Designing an antibody Fv against a DUF3846 domain-containing protein

The target is a DUF3846 domain-containing protein: MATLIKTDGSKLEIQPQNGLDFQLDELQKFVDGYIDIINLHNGDILVINDNGKDFYPVNHRATEIAHTNNAIFLFDYIAGDVVLCEDKEVQ

The starting Fv, with heavy (H:) and light (L:) chains each numbered sequentially: VH: EVQLVESGAEVKKPGSSVKVSCKASGYTFNKYNMHWVRQAPGQGLEWMGGILPIYDGTYYAQKFQGRVTITADESTSTAYMELSSLRSEDTAVYYCARRDSGDYHGMDVWGQGTTVTVSS VL: QSALTQPASVSGSLGQSVTISCTGTSSDVGYKNYFSWYQQHPGKAPNLMIYETTRASGVSNRFSGSKSGNTASLTISGLQAEDEADYYCSSLNGKDPPVFGGGTKLTVL

Every structure and every change in binding here comes from prediction, not measurement.

1. Suppose we can only afford variants predicted to improve binding. Does H:G102S, in CDR-H3, qualify? It doesn't; predicted binding is flat. The glycine only grazes the target's K53 and D76, whereas serine rests against K53, and elsewhere L:K95 gains contact with target N70. These additions apparently count for little, so the starting design remains the parent sequence.

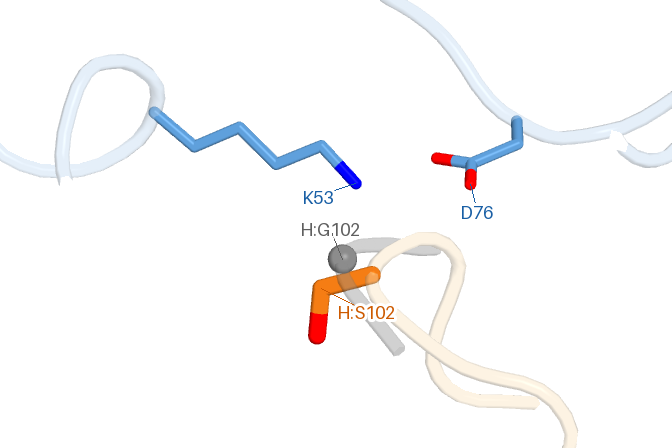
H:G102S near target K53 and D76, with the old residue in gray, the new one in orange and the target's residues in blue. Dashes in these pictures mark polar contacts in a single prediction; the text goes by what most predictions agree on, which may be fewer bonds.

2. What affinity change should we expect from H:G50S and H:Y59E in CDR-H2, together with L:Y31R in CDR-L1? A large predicted decrease. In the parent, H:G50 brushes target F75, H:Y59 lies against L74 and F75 while hydrogen-bonding to the L74 backbone, and L:Y31 meets target N70. The variant cannot be placed reliably. A charged glutamate may suit that greasy patch poorly, but no single mutation can be blamed.

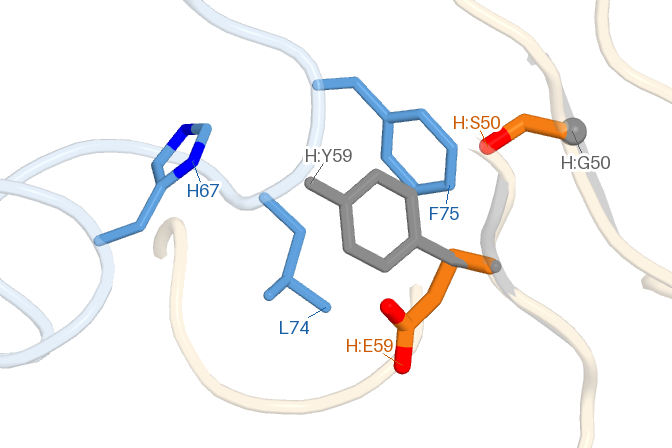
H:Y59E and H:G50S, laid onto the parent's pose, near target H67, L74 and F75.

3. Is H:N33Y, in CDR-H1, expected to increase affinity? No; a large decrease is expected. The asparagine sits against the target's F75 and hydrogen-bonds to its backbone. With tyrosine there is no trustworthy pose to inspect, though a plausible reading is that its ring needs space F75 already occupies.

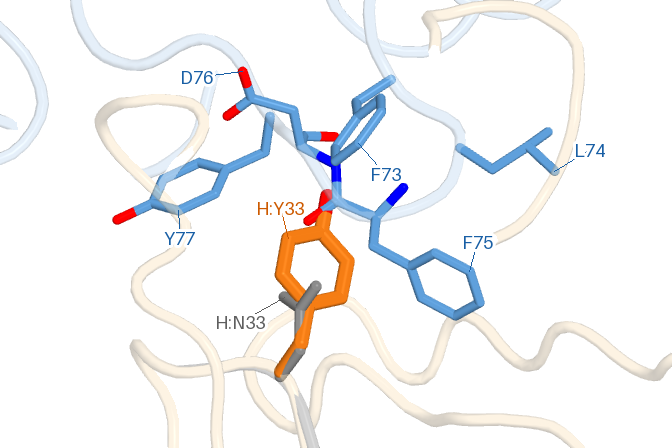
H:N33Y, laid onto the parent's pose, beside target residues F73 to Y77.

4. Do H:N33H, H:I54V and H:S101Q, one in each heavy-chain CDR, help or hurt? They are predicted to hurt badly. The parent uses H:N33 to hold target F75, H:I54 and H:S101 to flank target Y77, and the H:S101 backbone to hydrogen-bond with target K53. The new contacts are uncertain. Histidine might crowd F75, but this round cannot separate the mutations.

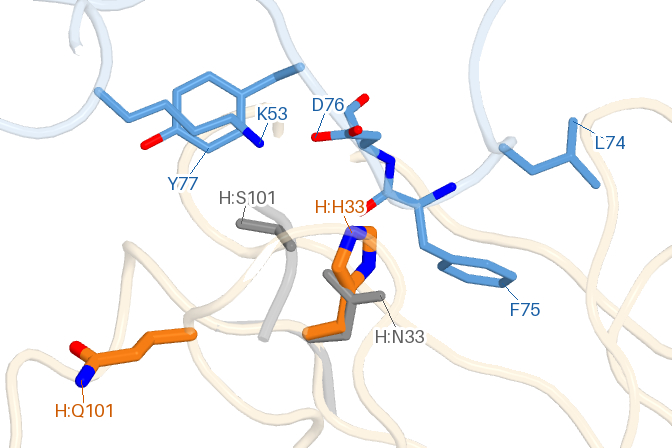
H:S101Q and H:N33H, laid onto the parent's pose, near target K53 and L74 to Y77.

5. How does H:H35Y stack up against the parent sequence? Far behind it in predicted binding. This CDR-H1 histidine is another neighbor of the target's F75. The variant yields no dependable arrangement, so we can only infer that the longer tyrosine distorts the pocket around that ring.

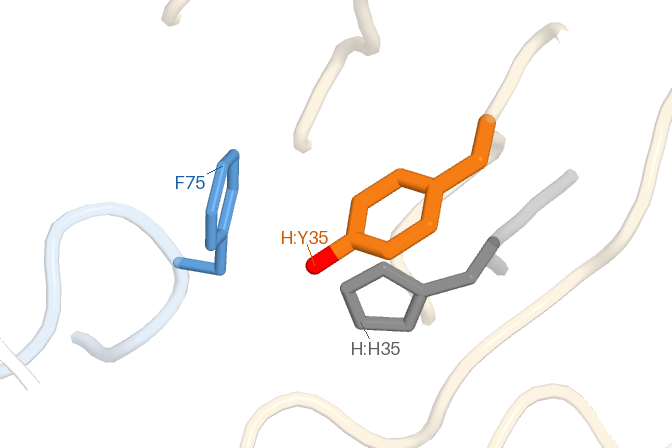
H:H35Y beside target F75.

6. If only gains earn a place, does L:N93Y, in CDR-L3, make the cut? It doesn't; predicted binding goes down. The asparagine hardly reaches the target's F73, and the variant's placement is uncertain. So faint a contact does not explain the loss.

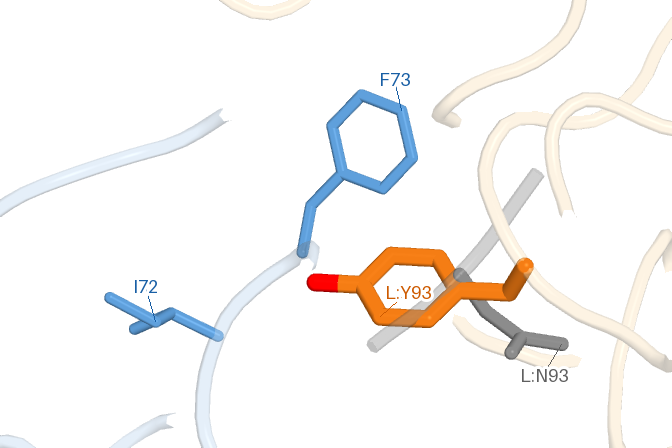
L:N93Y near target I72 and F73.

7. What is the expected affinity change for H:N33S, in CDR-H1? A large predicted increase, and this variant becomes the parent sequence. Serine gives up asparagine's hydrogen bond to the backbone of target F75 but still nestles against that residue. The smaller side chain probably lets the ring settle more comfortably, which would make room worth more here than a hydrogen bond.

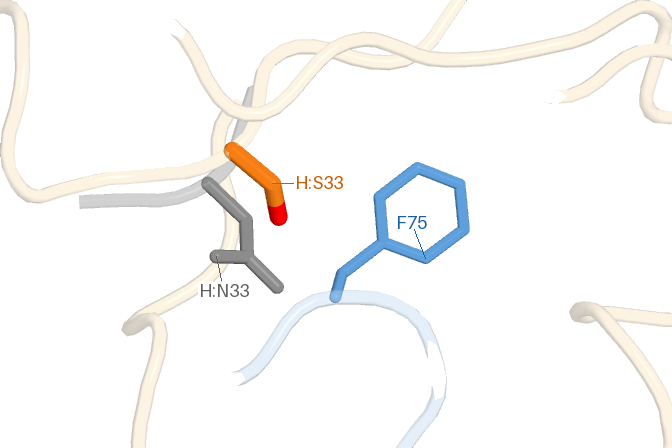
H:N33S beside target F75.

8. Should we expect H:S101R, in CDR-H3, to raise affinity? No; a decrease is expected. Serine's contact with the target's Y77 gives way to a salt bridge between arginine and target D54. Meanwhile H:D103 comes close to target D76, pairing like charges. That repulsion and the lost packing may outweigh the salt bridge.

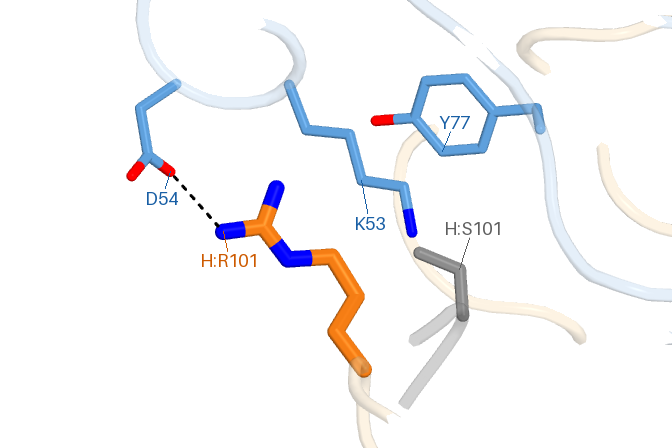
H:S101R near target K53, D54 and Y77, with the parent laid onto the variant's pose.

9. Does H:S33I help or hurt? It hurts predicted binding severely. The CDR-H1 serine fits against the target's F75, while the isoleucine variant finds no convincing pose. A hydrophobic residue sounds like a good partner for phenylalanine, but isoleucine branches close to the backbone and probably lacks the room. Tight space would also fit the results with asparagine, histidine and tyrosine here.

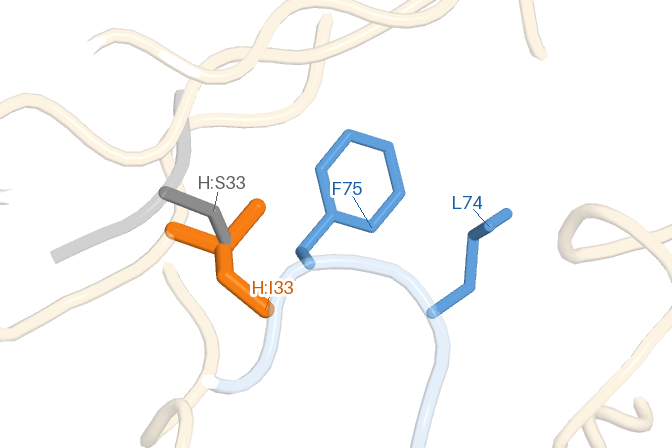
H:S33I near target L74 and F75.

10. Where does L:G94V, in CDR-L3, stand relative to the parent sequence? Ahead of it in predicted binding, so it is carried forward. Glycine only skims the target's N70, I72 and F73; valine presses against them all, and L:Y31 gains a hydrogen bond to N70. A compact nonpolar side chain seems to fill a gap beside this largely hydrophobic loop.

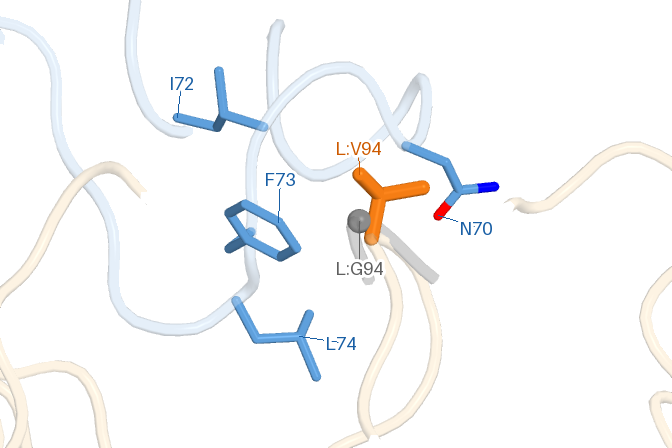
L:G94V near target N70, I72, F73 and L74.

11. On a budget reserved for improvements, is H:Y104T, in CDR-H3, worth buying? It isn't; computed binding is about the same. The tyrosine hydrogen-bonds to the backbone of target F73 in the starting design, but scarcely meets F73 in the current parent, and threonine makes no lasting contact. Elsewhere, H:H105 reaches target F73, L:P98 reaches target F75, and the H:S101 backbone bonds to target K53, while H:Y55 loses target H60. These shifts may roughly cancel.

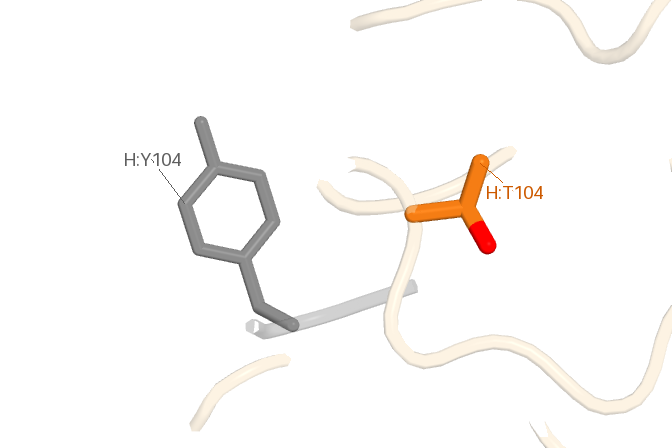
H:Y104T, with the parent laid onto the variant's pose and no target residue near enough to draw.

12. What change in affinity is expected from L:V94I, in CDR-L3? None to speak of is predicted, so valine stays. Isoleucine keeps the contacts with the target's N70, I72 and F73 and adds A71. Valine presumably fills the useful space already.

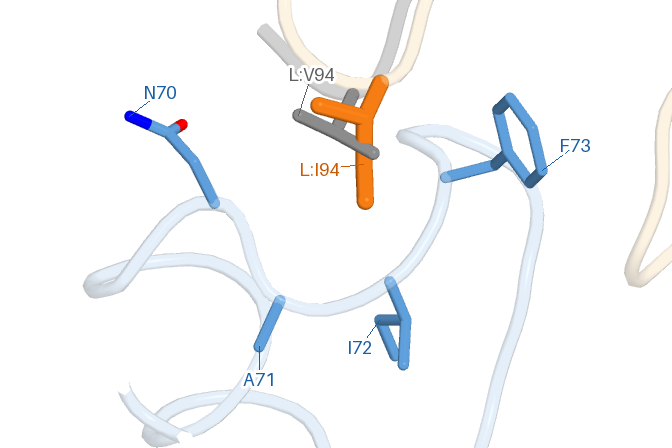
L:V94I beside target N70, A71, I72 and F73.

13. Is H:I54L, in CDR-H2, expected to strengthen binding? No; it is expected to weaken it. Leucine retains isoleucine's contact with the target's Y77 and also reaches V58, but H:L52 loses touch with target D76. The two side chains are equal in size, so the different branching may unsettle neighboring packing.

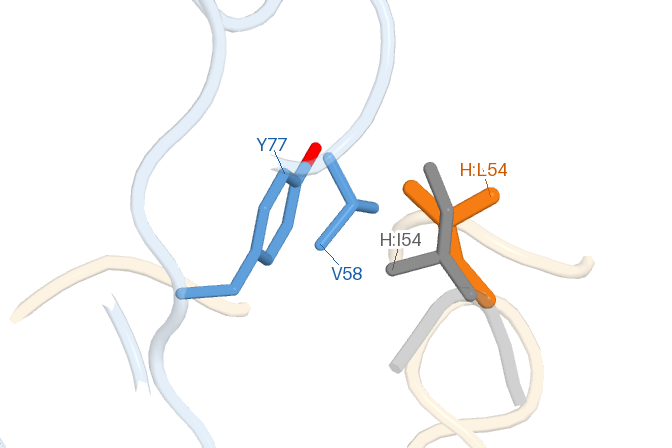
H:I54L near target V58 and Y77.

14. Is L:P98W, in CDR-L3, a help or a hindrance? A hindrance to predicted binding. Proline lightly touches the target's F75, and tryptophan, for all its bulk, merely grazes F73. L:Y31 loses both its hydrogen bond and its packing with target N70, and L:P97 loses target L74. The rigid proline may hold the loop in a shape that serves other residues.

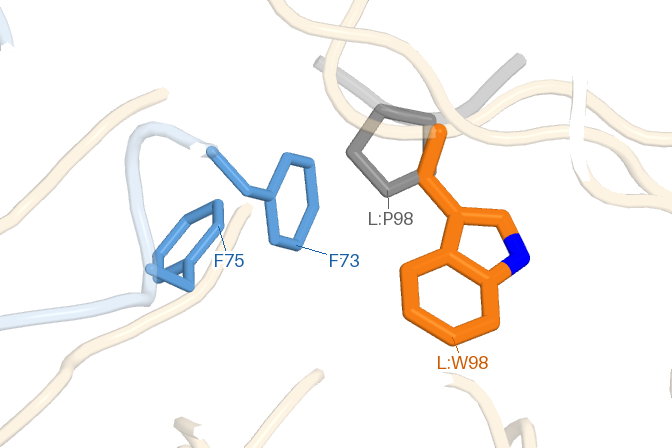
L:P98W near target F73 and F75.

15. How does a variant combining H:Y55L in CDR-H2, H:D100P in CDR-H3 and L:K95Q in CDR-L3 compare with the parent sequence? It comes out ahead in predicted binding, and all three are kept. H:Y55 lies along the target's helical H60, T63 and H67, whereas leucine contacts T63 and Y77. Neither residue at H:100 steadily touches the target. L:K95 leans on target N70, while glutamine only brushes N70 and L74. Leucine may suit the Y77 ring, or proline may stiffen CDR-H3, but none of the mutations is tested alone.

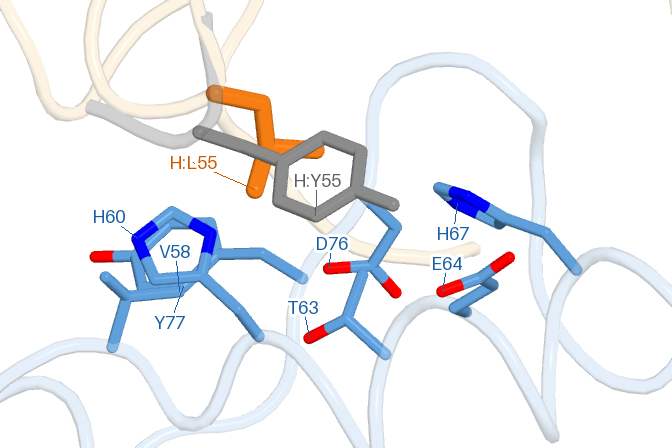
H:Y55L among target residues including H60, T63, H67 and Y77.

16. If we pay only for better predicted binding, do H:L55G and H:Y59F in CDR-H2, with H:D103Y in CDR-H3, qualify? They don't; predicted binding falls sharply. Glycine forfeits leucine's contacts with the target's T63 and Y77. Phenylalanine preserves tyrosine's packing against target L74 and F75, and H:103 trades a glancing contact with target F73 for one with D50. The missing leucine is the most visible suspect, though the effects cannot be disentangled.

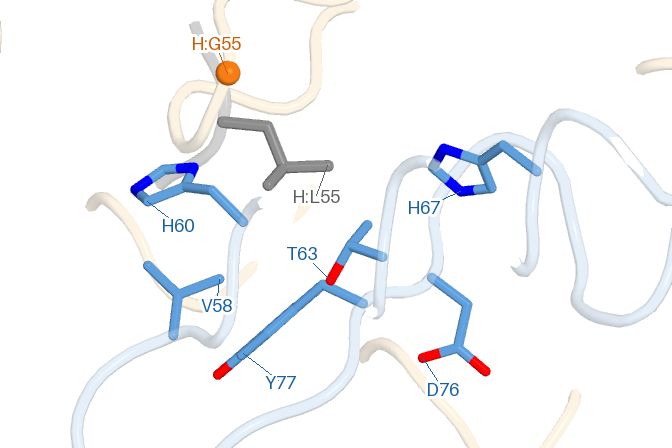
H:L55G among target residues including V58, T63 and Y77.

The best design is the one from round 15, carrying H:N33S, H:Y55L, H:D100P, L:G94V and L:K95Q. It is predicted to bind far better than the starting design, and its interface is modelled with confidence.

Its sequence is: VH: EVQLVESGAEVKKPGSSVKVSCKASGYTFNKYSMHWVRQAPGQGLEWMGGILPILDGTYYAQKFQGRVTITADESTSTAYMELSSLRSEDTAVYYCARRPSGDYHGMDVWGQGTTVTVSS VL: QSALTQPASVSGSLGQSVTISCTGTSSDVGYKNYFSWYQQHPGKAPNLMIYETTRASGVSNRFSGSKSGNTASLTISGLQAEDEADYYCSSLNVQDPPVFGGGTKLTVL

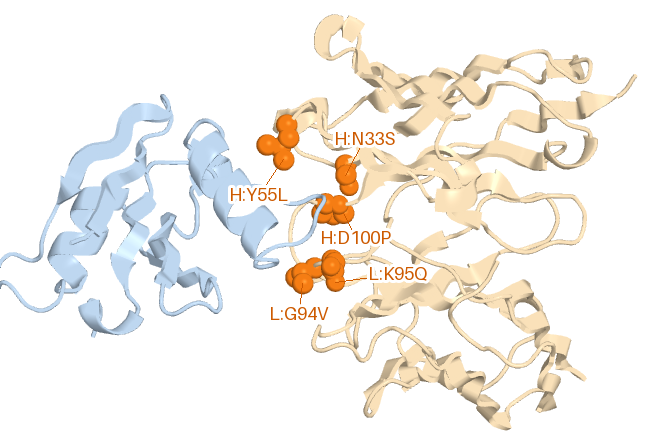
The whole final complex, with the target pale blue, the binder pale orange and the side chains that differ from the start as orange spheres.

So what does this target want from a binder? The predictions favor a close, mostly nonpolar fit around its loop from N70 to Y77. Target F75 is surrounded by H:S33, H:H35, H:W47, H:L52 and H:Y59, with a small side chain preferred at H:33 and histidine preferred to tyrosine at H:35. Target Y77 is met by the aliphatic H:L52, H:I54 and H:L55 and by the small H:S101. Target F73 rests against L:Y34, L:L92 and L:V94, and at L:94 valine and isoleucine serve about equally. Hydrogen bonds complete the fit, from H:K31 and H:S101 to target K53, from the H:G102 backbone to target D76, and from L:Y31 to target N70.

The predictions disfavor added bulk around target F75, arginine at H:101, leucine at H:54, and large aromatics at L:93 or L:98. Glycine at H:55 and glutamate at H:59 also deserve caution, though each appears only alongside other mutations. Above all, the predictions favor leaving room for the target's aromatic rings and filling the gaps beside them without disturbing neighboring contacts.